# Designing a minibinder against holo-[acyl-carrier-protein] synthase

A binder that lies across β-strands has to fit a shallow surface on which nonpolar side chains sit beside hydroxyl groups and charges. Covering the nonpolar groups releases water, but covering a polar group costs energy unless it finds a new partner. This is the problem posed by a site on bacterial holo-[acyl-carrier-protein] synthase, approached here with a 91-residue minibinder. All structures and binding changes below are computed predictions, not laboratory observations.

Target sequence: MILGLGIDLCDVRRMRRQLDNDPDGFAGAVFKPAEIAYCNSKHRPAEHFAARFAAKEAVVKALSAAGGEGSFWQDIEIIRTADGQPRVELGGRLRELADGLGAAGIHLSITHTDDMAAAVAVVEGAVEGPT

Starting binder sequence: SRKELEAKLAKALKEIFKDFIQGDIDDETASRLAKEIAKDLAEVFEGYPNITVELPARDPKDPGKIKIIVIRFHKDENGNIDIDVEVEEEN

In silico complex, binder last:
């Protein structure tokens, strides 16, 4: 059963400007240290920061449609498996929300161009029948 | 087929990106982003051939206004999954 779907787009140029204007404050407020290290290791860091921001927003939307709570970004870590596939780790109140919804998994797709990042998150619950 | 669902999903996502979430994204960028995401997610939606998903979105021209994007997956007469996208306005 699909419990929720979230979609978000993040302008890479706007992200670059935000990172340039407040490089330690903005990144530290939104991203975890491992995410910052990962994005900064890339040839074009702003694209990867934008992708992770879009992913965090998509996950929040998929779980609750409740955009008003503010600090969920630090409850979400976007990690990369050995296969290169992005995965989501949840903590804090957002993990409690996902458990309360009966979430069994979160599917995440992230991609970007030079100018725009996009992410889609699909929250899946316990399934009766589609198998 | 998986490729047919992937193409329909890419078309639906492109429409959502351009028309309902980001009003100023160009067609080529929307198409490229939608195709990559559809490639990743087609397998997930193949398991749910008859489902409706609602996505709240803020109007990019009026951030205080909320729209509901309704995405319907359903089997057609040939057993293929079709995808319809609608917007419900709060008026």

At the outset, the binder's first helix meets target Ile7 and Leu9, and its second helix crosses the strands bearing target Ser109, Thr111 and Val120. A loop and the binder's first strand cover the target's N-terminal end. Every substitution is made in the binder, and each variant is compared with the parent sequence, meaning the best design so far.

## Helix 2 and the center of the site

The interaction made by the Leu13Ile, Ile37Gln, Tyr48Trp variant is predicted to lose much strength against the parent sequence. No reliable bound structure emerges, so only the old contacts can guide us. Binder Ile37 rests on target Ser109, Thr111, Ala118, Ala119 and Val120, where a glutamine amide could be costly to bury. Tryptophan lacks the hydroxyl of Tyr48, a residue that hydrogen-bonds to target Glu124 and the Met1 backbone. Binder Leu13 only grazes target Ile7 and Val120. The three effects cannot be separated, and the parent stays.

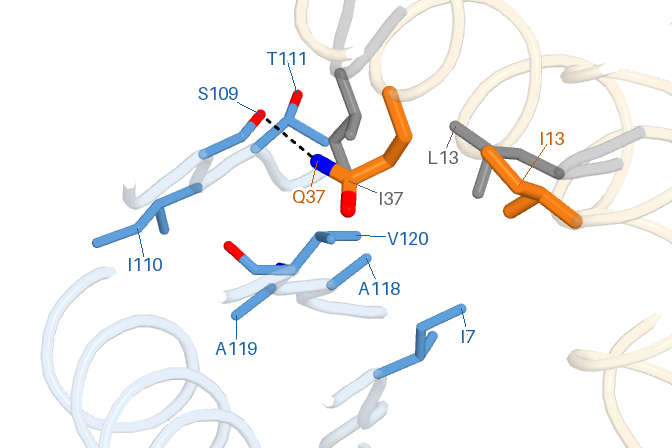
Ile37Gln and Leu13Ile near target Ile7, Ser109, Thr111 and Val120, with old side chains gray, new ones orange and target residues blue. Only one of the repeated predictions is pictured each time, with dashes for its possible hydrogen bonds; some don't hold up in repeat predictions, and the text doesn't count them.

Next the binder is modified through Arg32Asp, Leu33Gly and Leu55Ala, and its predicted affinity falls steeply. Again the complex cannot be modelled with confidence. Binder Leu33 covers target Thr111, His112, Thr113, Met116 and Ala118; glycine removes that cover and tends to destabilize a helix. Alanine shortens the side chain with which Leu55 meets target Ile7, while Arg32 has only a glancing contact with target Thr113 to lose. Lost nonpolar packing is the likeliest cause.

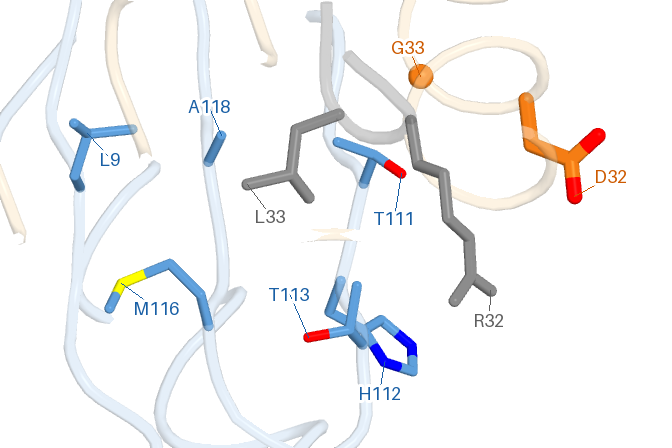
Leu33Gly and Arg32Asp beside target Thr111, His112, Thr113 and Met116.

With Gln22Phe, Leu41Met and Val44Phe, predicted target engagement is reduced relative to the parent. Binder Phe22 adds target Met116 to its contact with Leu9, and Phe44 reaches beyond target His107 to Ile2, Val122 and Glu124. However, Met41 trades target Val120 for Val122, and binder Phe45 loses Val122. The larger side chains may displace existing packing as they add their own. The variant is set aside.

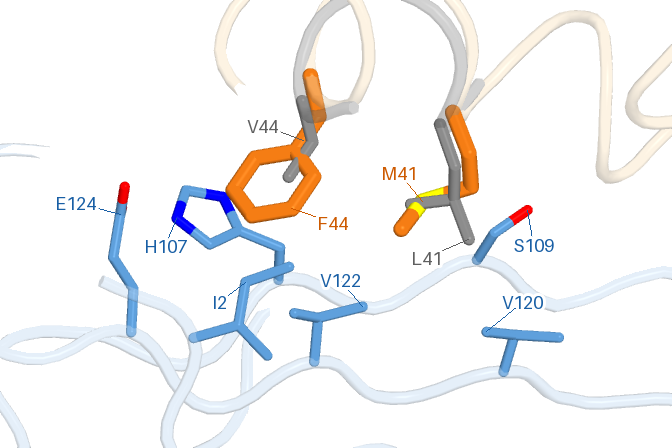
Leu41Met and Val44Phe with target Ile2, His107, Val120 and Val122.

Together, Ile37Leu, Leu55Met and Ala57Thr seem to enhance predicted affinity. Binder Leu37 keeps the contacts of isoleucine and adds target Ile110. Whereas Leu55 meets only target Ile7, the longer, unbranched Met55 lies along Leu5, Gly6 and Ile7 and reaches Lys61. Glycine has no side chain, so it plausibly leaves room for methionine to settle close to the backbone. Binder Thr57 forms a hydrogen bond to target Lys61, where alanine has no lasting contact.

Elsewhere, binder Leu13, Thr29 and Pro56 gain target Ile7, Met116 and Ser64, respectively, while Phe17 loses target Ala118 and Phe45 loses target Val122. No single substitution can claim the gain, and all three enter the parent sequence.

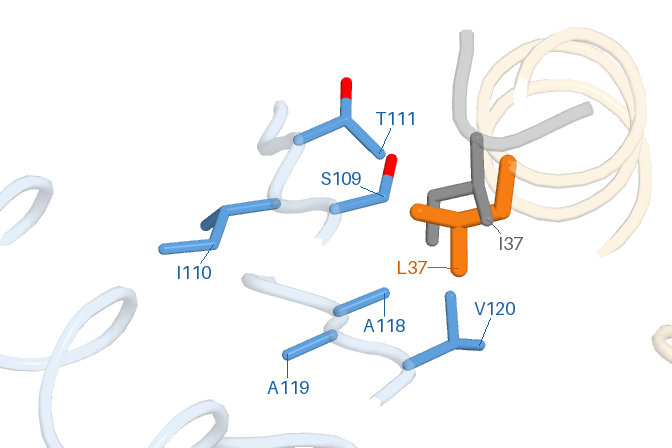
Ile37Leu against target Ser109 to Thr111 and Ala118 to Val120.

## Helix 1 and its neighbors

The interaction made by the Phe17Met variant is predicted to gain strength over the parent. Phenylalanine touches target Ile7 and Leu9, whereas methionine in this model holds only Leu9. Farther away, binder Leu41 and Phe45 gain target Leu5, and binder Tyr48 packs against target Glu124. A flexible side chain in place of a rigid ring may let the binder seat itself better. Here the gain belongs to one substitution, and Met17 is carried forward.

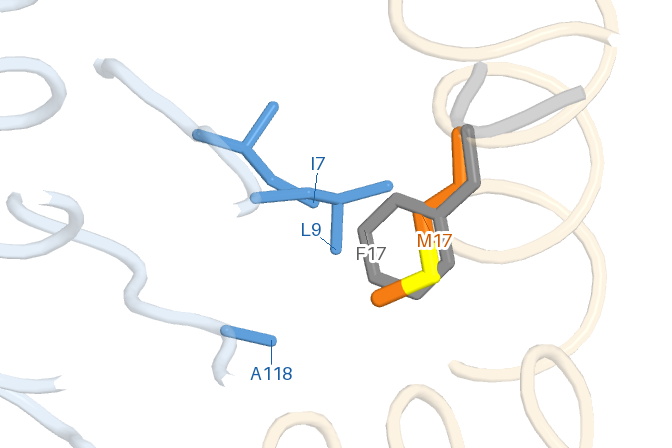
Phe17Met beside target Ile7, Leu9 and Ala118.

When the binder is modified through Ile16Asn, Ile21Val and Phe45Gln, its expected affinity drops sharply. The model finds no dependable way to place it. In the parent, Ile16 touches target Ile7, Ile21 spans target Ile7 to Leu9, and Phe45 covers target Leu5. Two of these nonpolar side chains become amides and the other shrinks, which probably weakens the packing at both ends of this target strand.

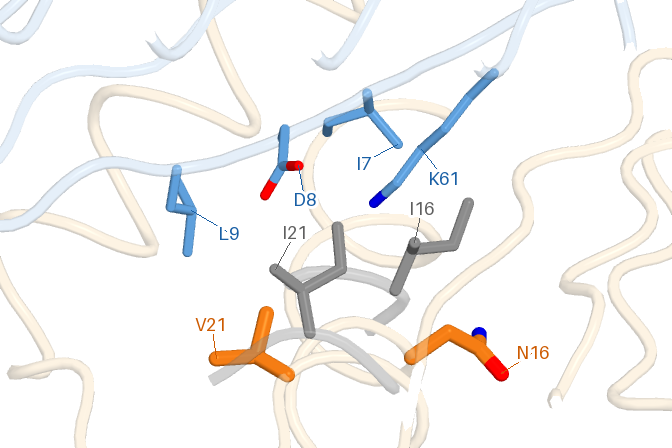
Ile21Val and Ile16Asn, laid onto the parent's pose, near target Ile7, Asp8 and Leu9.

For Leu41His, Val44Ile and Met55Glu, modelled engagement is greatly reduced, with no convincing bound arrangement. Histidine brings a polar ring to the position where binder Leu41 meets target Leu5 and Val120. Glutamate could in principle pair with target Lys61, but its charge replaces a methionine lying along Leu5 to Ile7, where shedding water would be expensive. Val44Ile, next to target His107, is chemically the mildest change, though its share is unknown.

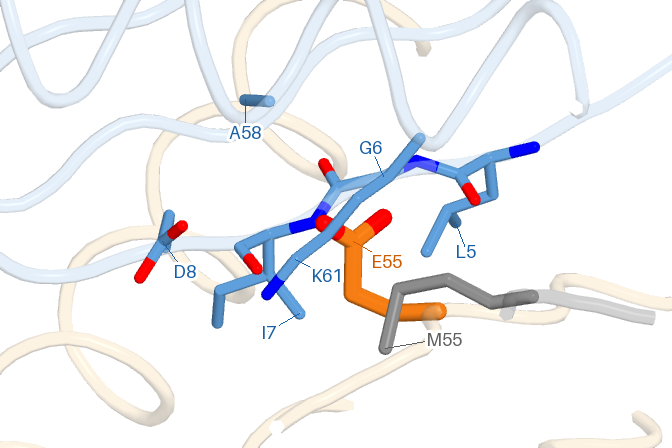
Met55Glu, laid onto the parent's pose, with target Leu5 to Asp8 and Lys61.

## Along helix 2, the loops and strand 2

Glu46Lys seems to diminish predicted affinity. Neither side chain makes a lasting contact with the target, while binder Val44 gains target Val122 and binder Ile66 gains target Gly67. These contacts do not explain the loss, and the parent keeps Glu46.

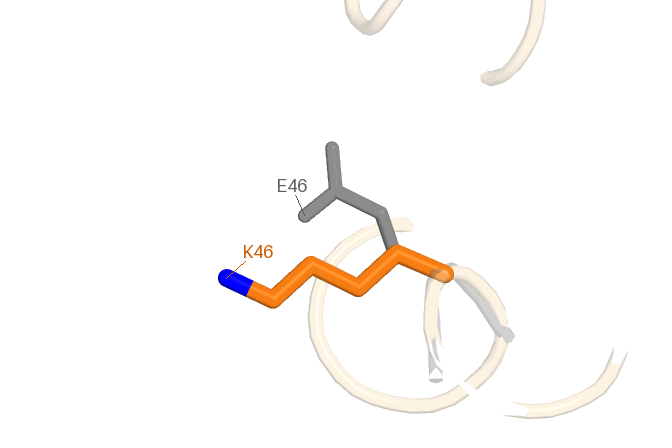
Glu46Lys, with no target residue close enough to be drawn.

The interaction made by the Phe73Tyr variant is predicted to keep about the strength of the parent. This position on the binder's second strand stays clear of the target with or without the hydroxyl. Binder Tyr48 loses its packing against target Glu124, apparently at little cost. The substitution is not adopted at this step.

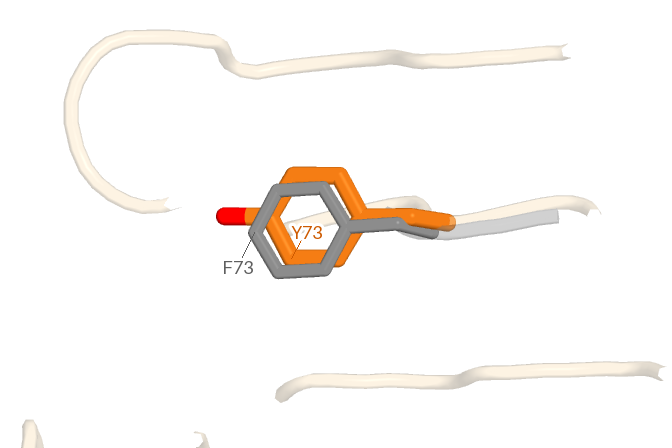
Phe73Tyr, with no target residue near enough to appear.

Modifying the binder through Ile21Phe, Leu37Lys and Asp40His makes its predicted affinity fall far below the parent's. No trustworthy complex is obtained. Lysine puts a charge where binder Leu37 covers target Ala118 to Val120, echoing the earlier variant with glutamine there. Histidine replaces the Asp40 carboxylate that hydrogen-bonds to target Ser109, and a ring at position 21 may crowd target Ile7 to Leu9. Any of these could contribute.

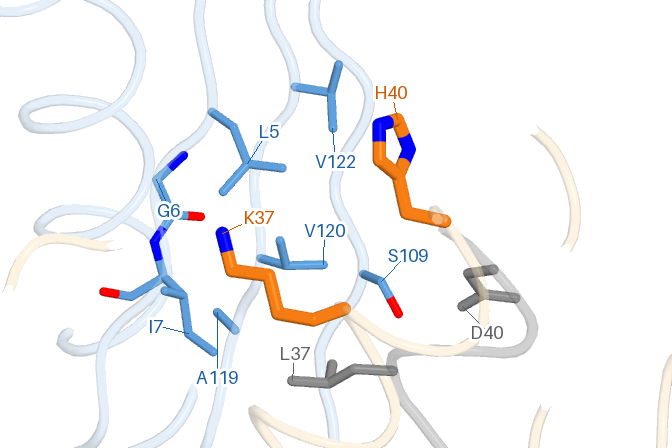
Leu37Lys and Asp40His, laid onto the parent's pose, near target Ser109, Ala119 and Val120.

With Gly23Pro, Pro49Asn and Phe73Tyr, computed engagement is improved relative to the parent. None of the new side chains steadily touches the target, and the contact of binder Pro49 with target Pro130 disappears, so contacts offer no explanation. Because Phe73Tyr alone changes little, the loop substitutions probably matter, perhaps by altering backbone flexibility. All three join the parent sequence.

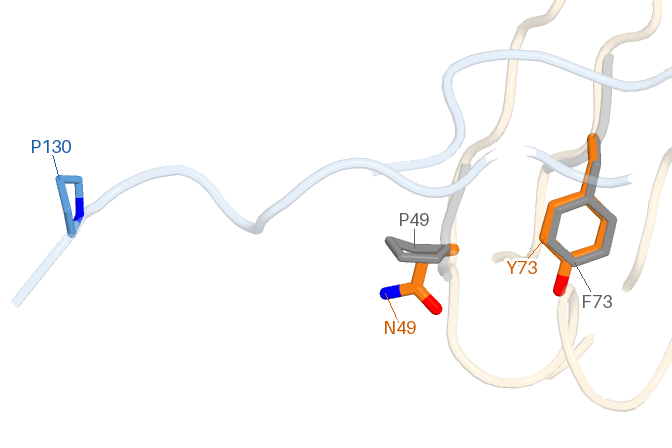
Pro49Asn and Phe73Tyr, shown with target Pro130.

## Strand 1 and the target's N-terminal strand

Met17Leu, Met55Ile and Pro56Glu together seem to diminish predicted affinity severely. Binder Leu17 preserves the contacts that Met17 makes in the current parent, with target Ile7 and Leu9. Ile55, however, retains only target Leu5, giving up Gly6, Ile7 and Lys61. Glu56 merely brushes target Ala66, whereas proline rests on both Ser64 and Ala66. The hydrogen bond from binder Thr57 to target Lys61 also goes, as does the packing of binder Leu37 on target Ile110 and of Leu41 on target Val120. The pattern points to the strand substitutions more than to Leu17.

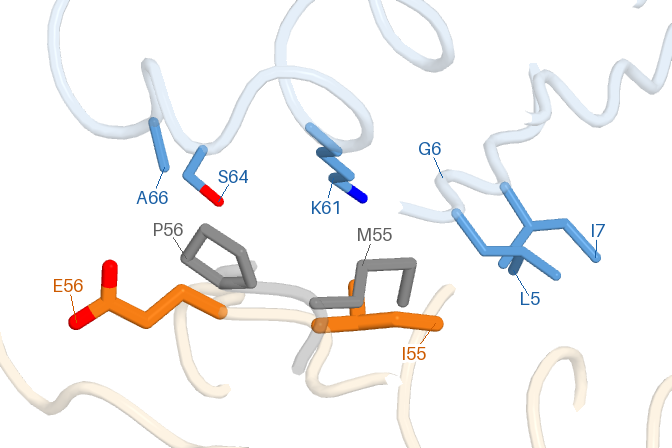
Met55Ile and Pro56Glu with target Leu5 to Ile7, Lys61, Ser64 and Ala66.

The interaction made by the Leu13Asp, Ile25Pro, Met55Gln variant is predicted to be far weaker than the parent's. Its binding mode is left unresolved. Aspartate places a charge where binder Leu13 meets target Ile7, and proline constrains the loop in which Ile25 touches target Met116. Glutamine has roughly the reach of methionine but a polar tip. Length alone may therefore be insufficient at position 55, although the accompanying changes prevent a firm conclusion.

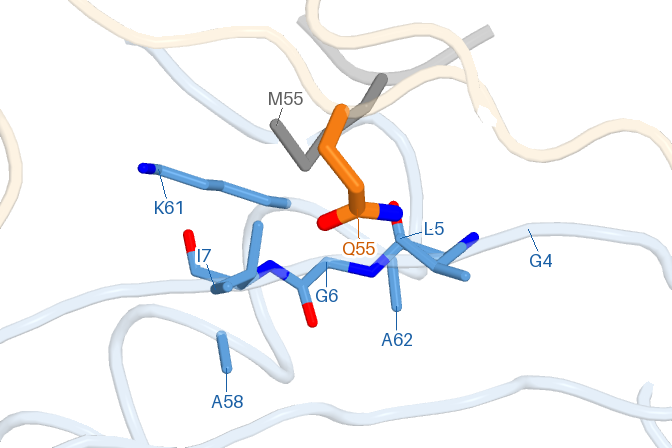
Met55Gln, laid onto the parent's pose, along target Gly4 to Ile7 and beside Lys61.

Through Val53Ile, Met55Ile and Pro56Leu the binder is modified again, and its expected affinity falls a long way. Binder Ile53 keeps target Ile2, Gly4 and Leu5, but Ile55 scarcely reaches Leu5, and Leu56 has no stable contact. Binder Thr57 and Leu41 again lose target Lys61 and Val120, and Ile25 loses target Met116. The shorter, β-branched isoleucine appears unable to follow methionine's path. Yet both Ile55 variants also replace Pro56, so the two effects remain entangled.

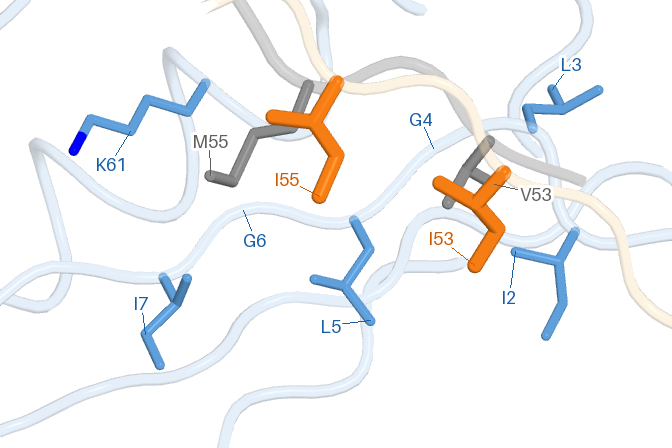
Val53Ile and Met55Ile alongside target Ile2 to Ile7 and Lys61.

## Acidic positions on the helices

For Asp19Asn, predicted engagement is comparable to that of the parent. Neither the carboxylate nor the amide has a steady partner on the target, which fits the indifference to this charge. The parent is unchanged.

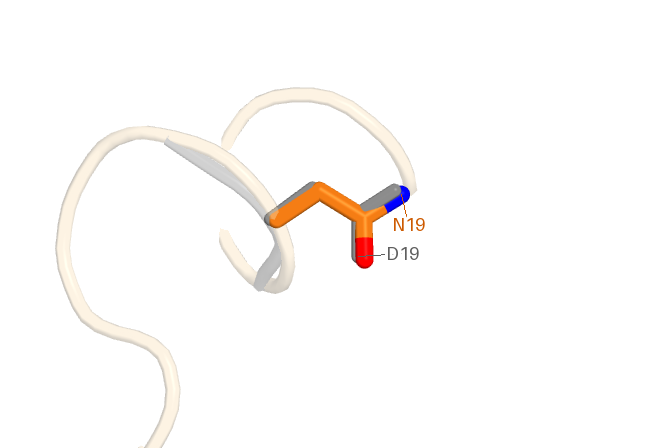
Asp19Asn, with no target residue within drawing range.

Glu46Lys, now made in the current parent, seems to leave predicted affinity intact. The position again makes no lasting target contact. Its earlier penalty may depend on the surrounding sequence or reflect uncertainty in the prediction. Glu46 remains.

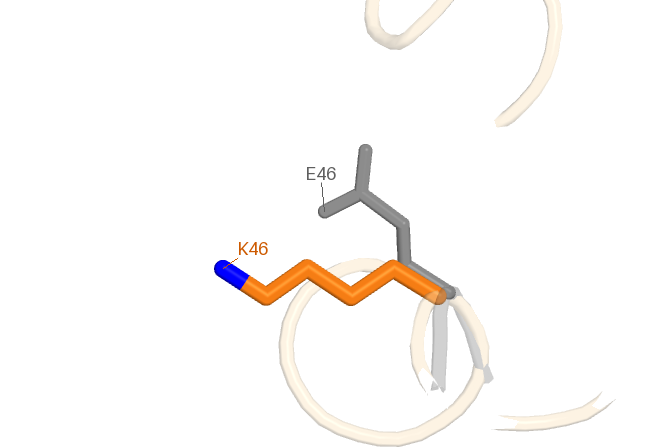
Glu46Lys in the current parent, with no target residue close enough to show.

## The whole interface

The best design overall carries Phe17Met, Gly23Pro, Ile37Leu, Pro49Asn, Leu55Met, Ala57Thr and Phe73Tyr. It is predicted to bind far better than the starting sequence, and its interface is modelled with confidence.

Final binder sequence: SRKELEAKLAKALKEIMKDFIQPDIDDETASRLAKELAKDLAEVFEGYNNITVEMPTRDPKDPGKIKIIVIRYHKDENGNIDIDVEVEEEN

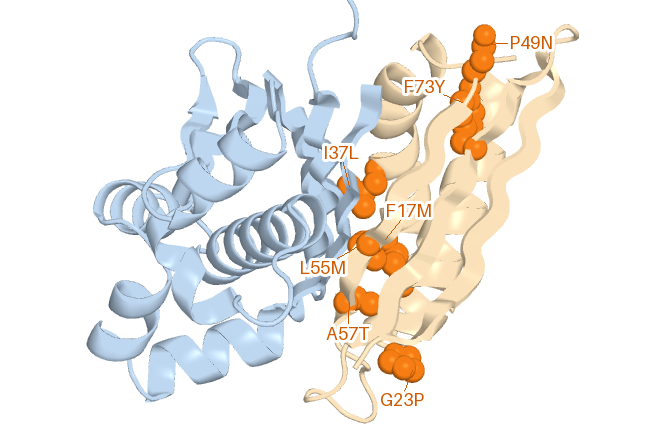
The final complex, with the target pale blue, the binder pale orange and the side chains that differ from the start as orange spheres.

The predictions favor a continuous nonpolar face over the target's strands. Binder Leu33, Leu37 and Leu41 form its center, covering the surface from target Thr111 and Met116 to Val120 and Leu5. Binder Leu13, Met17 and Ile21 cover target Ile7 and Leu9, while Phe45, Ile51 and Val53 cover target Ile2 and Leu5. Flexible methionine is preferred to phenylalanine at position 17. It also appears well suited to position 55, beside target Gly6, with Pro56 resting on target Ser64 and Ala66.

Polar groups are favored where they have partners. Binder Asp40 pairs with target Ser109, Tyr48 with target Glu124, and Thr57 with target Lys61. Binder Arg58 forms a salt bridge with target Glu69 and a hydrogen bond to the Gly67 backbone.

The predictions argue against charges or amides on the nonpolar face, against stripping away side chains such as Leu33, against replacing Met55 and Pro56 together, and against assuming that added bulk improves the fit. Most of these cautions come from combined substitutions, so they describe the chemistry of each patch more securely than the needs of any single position.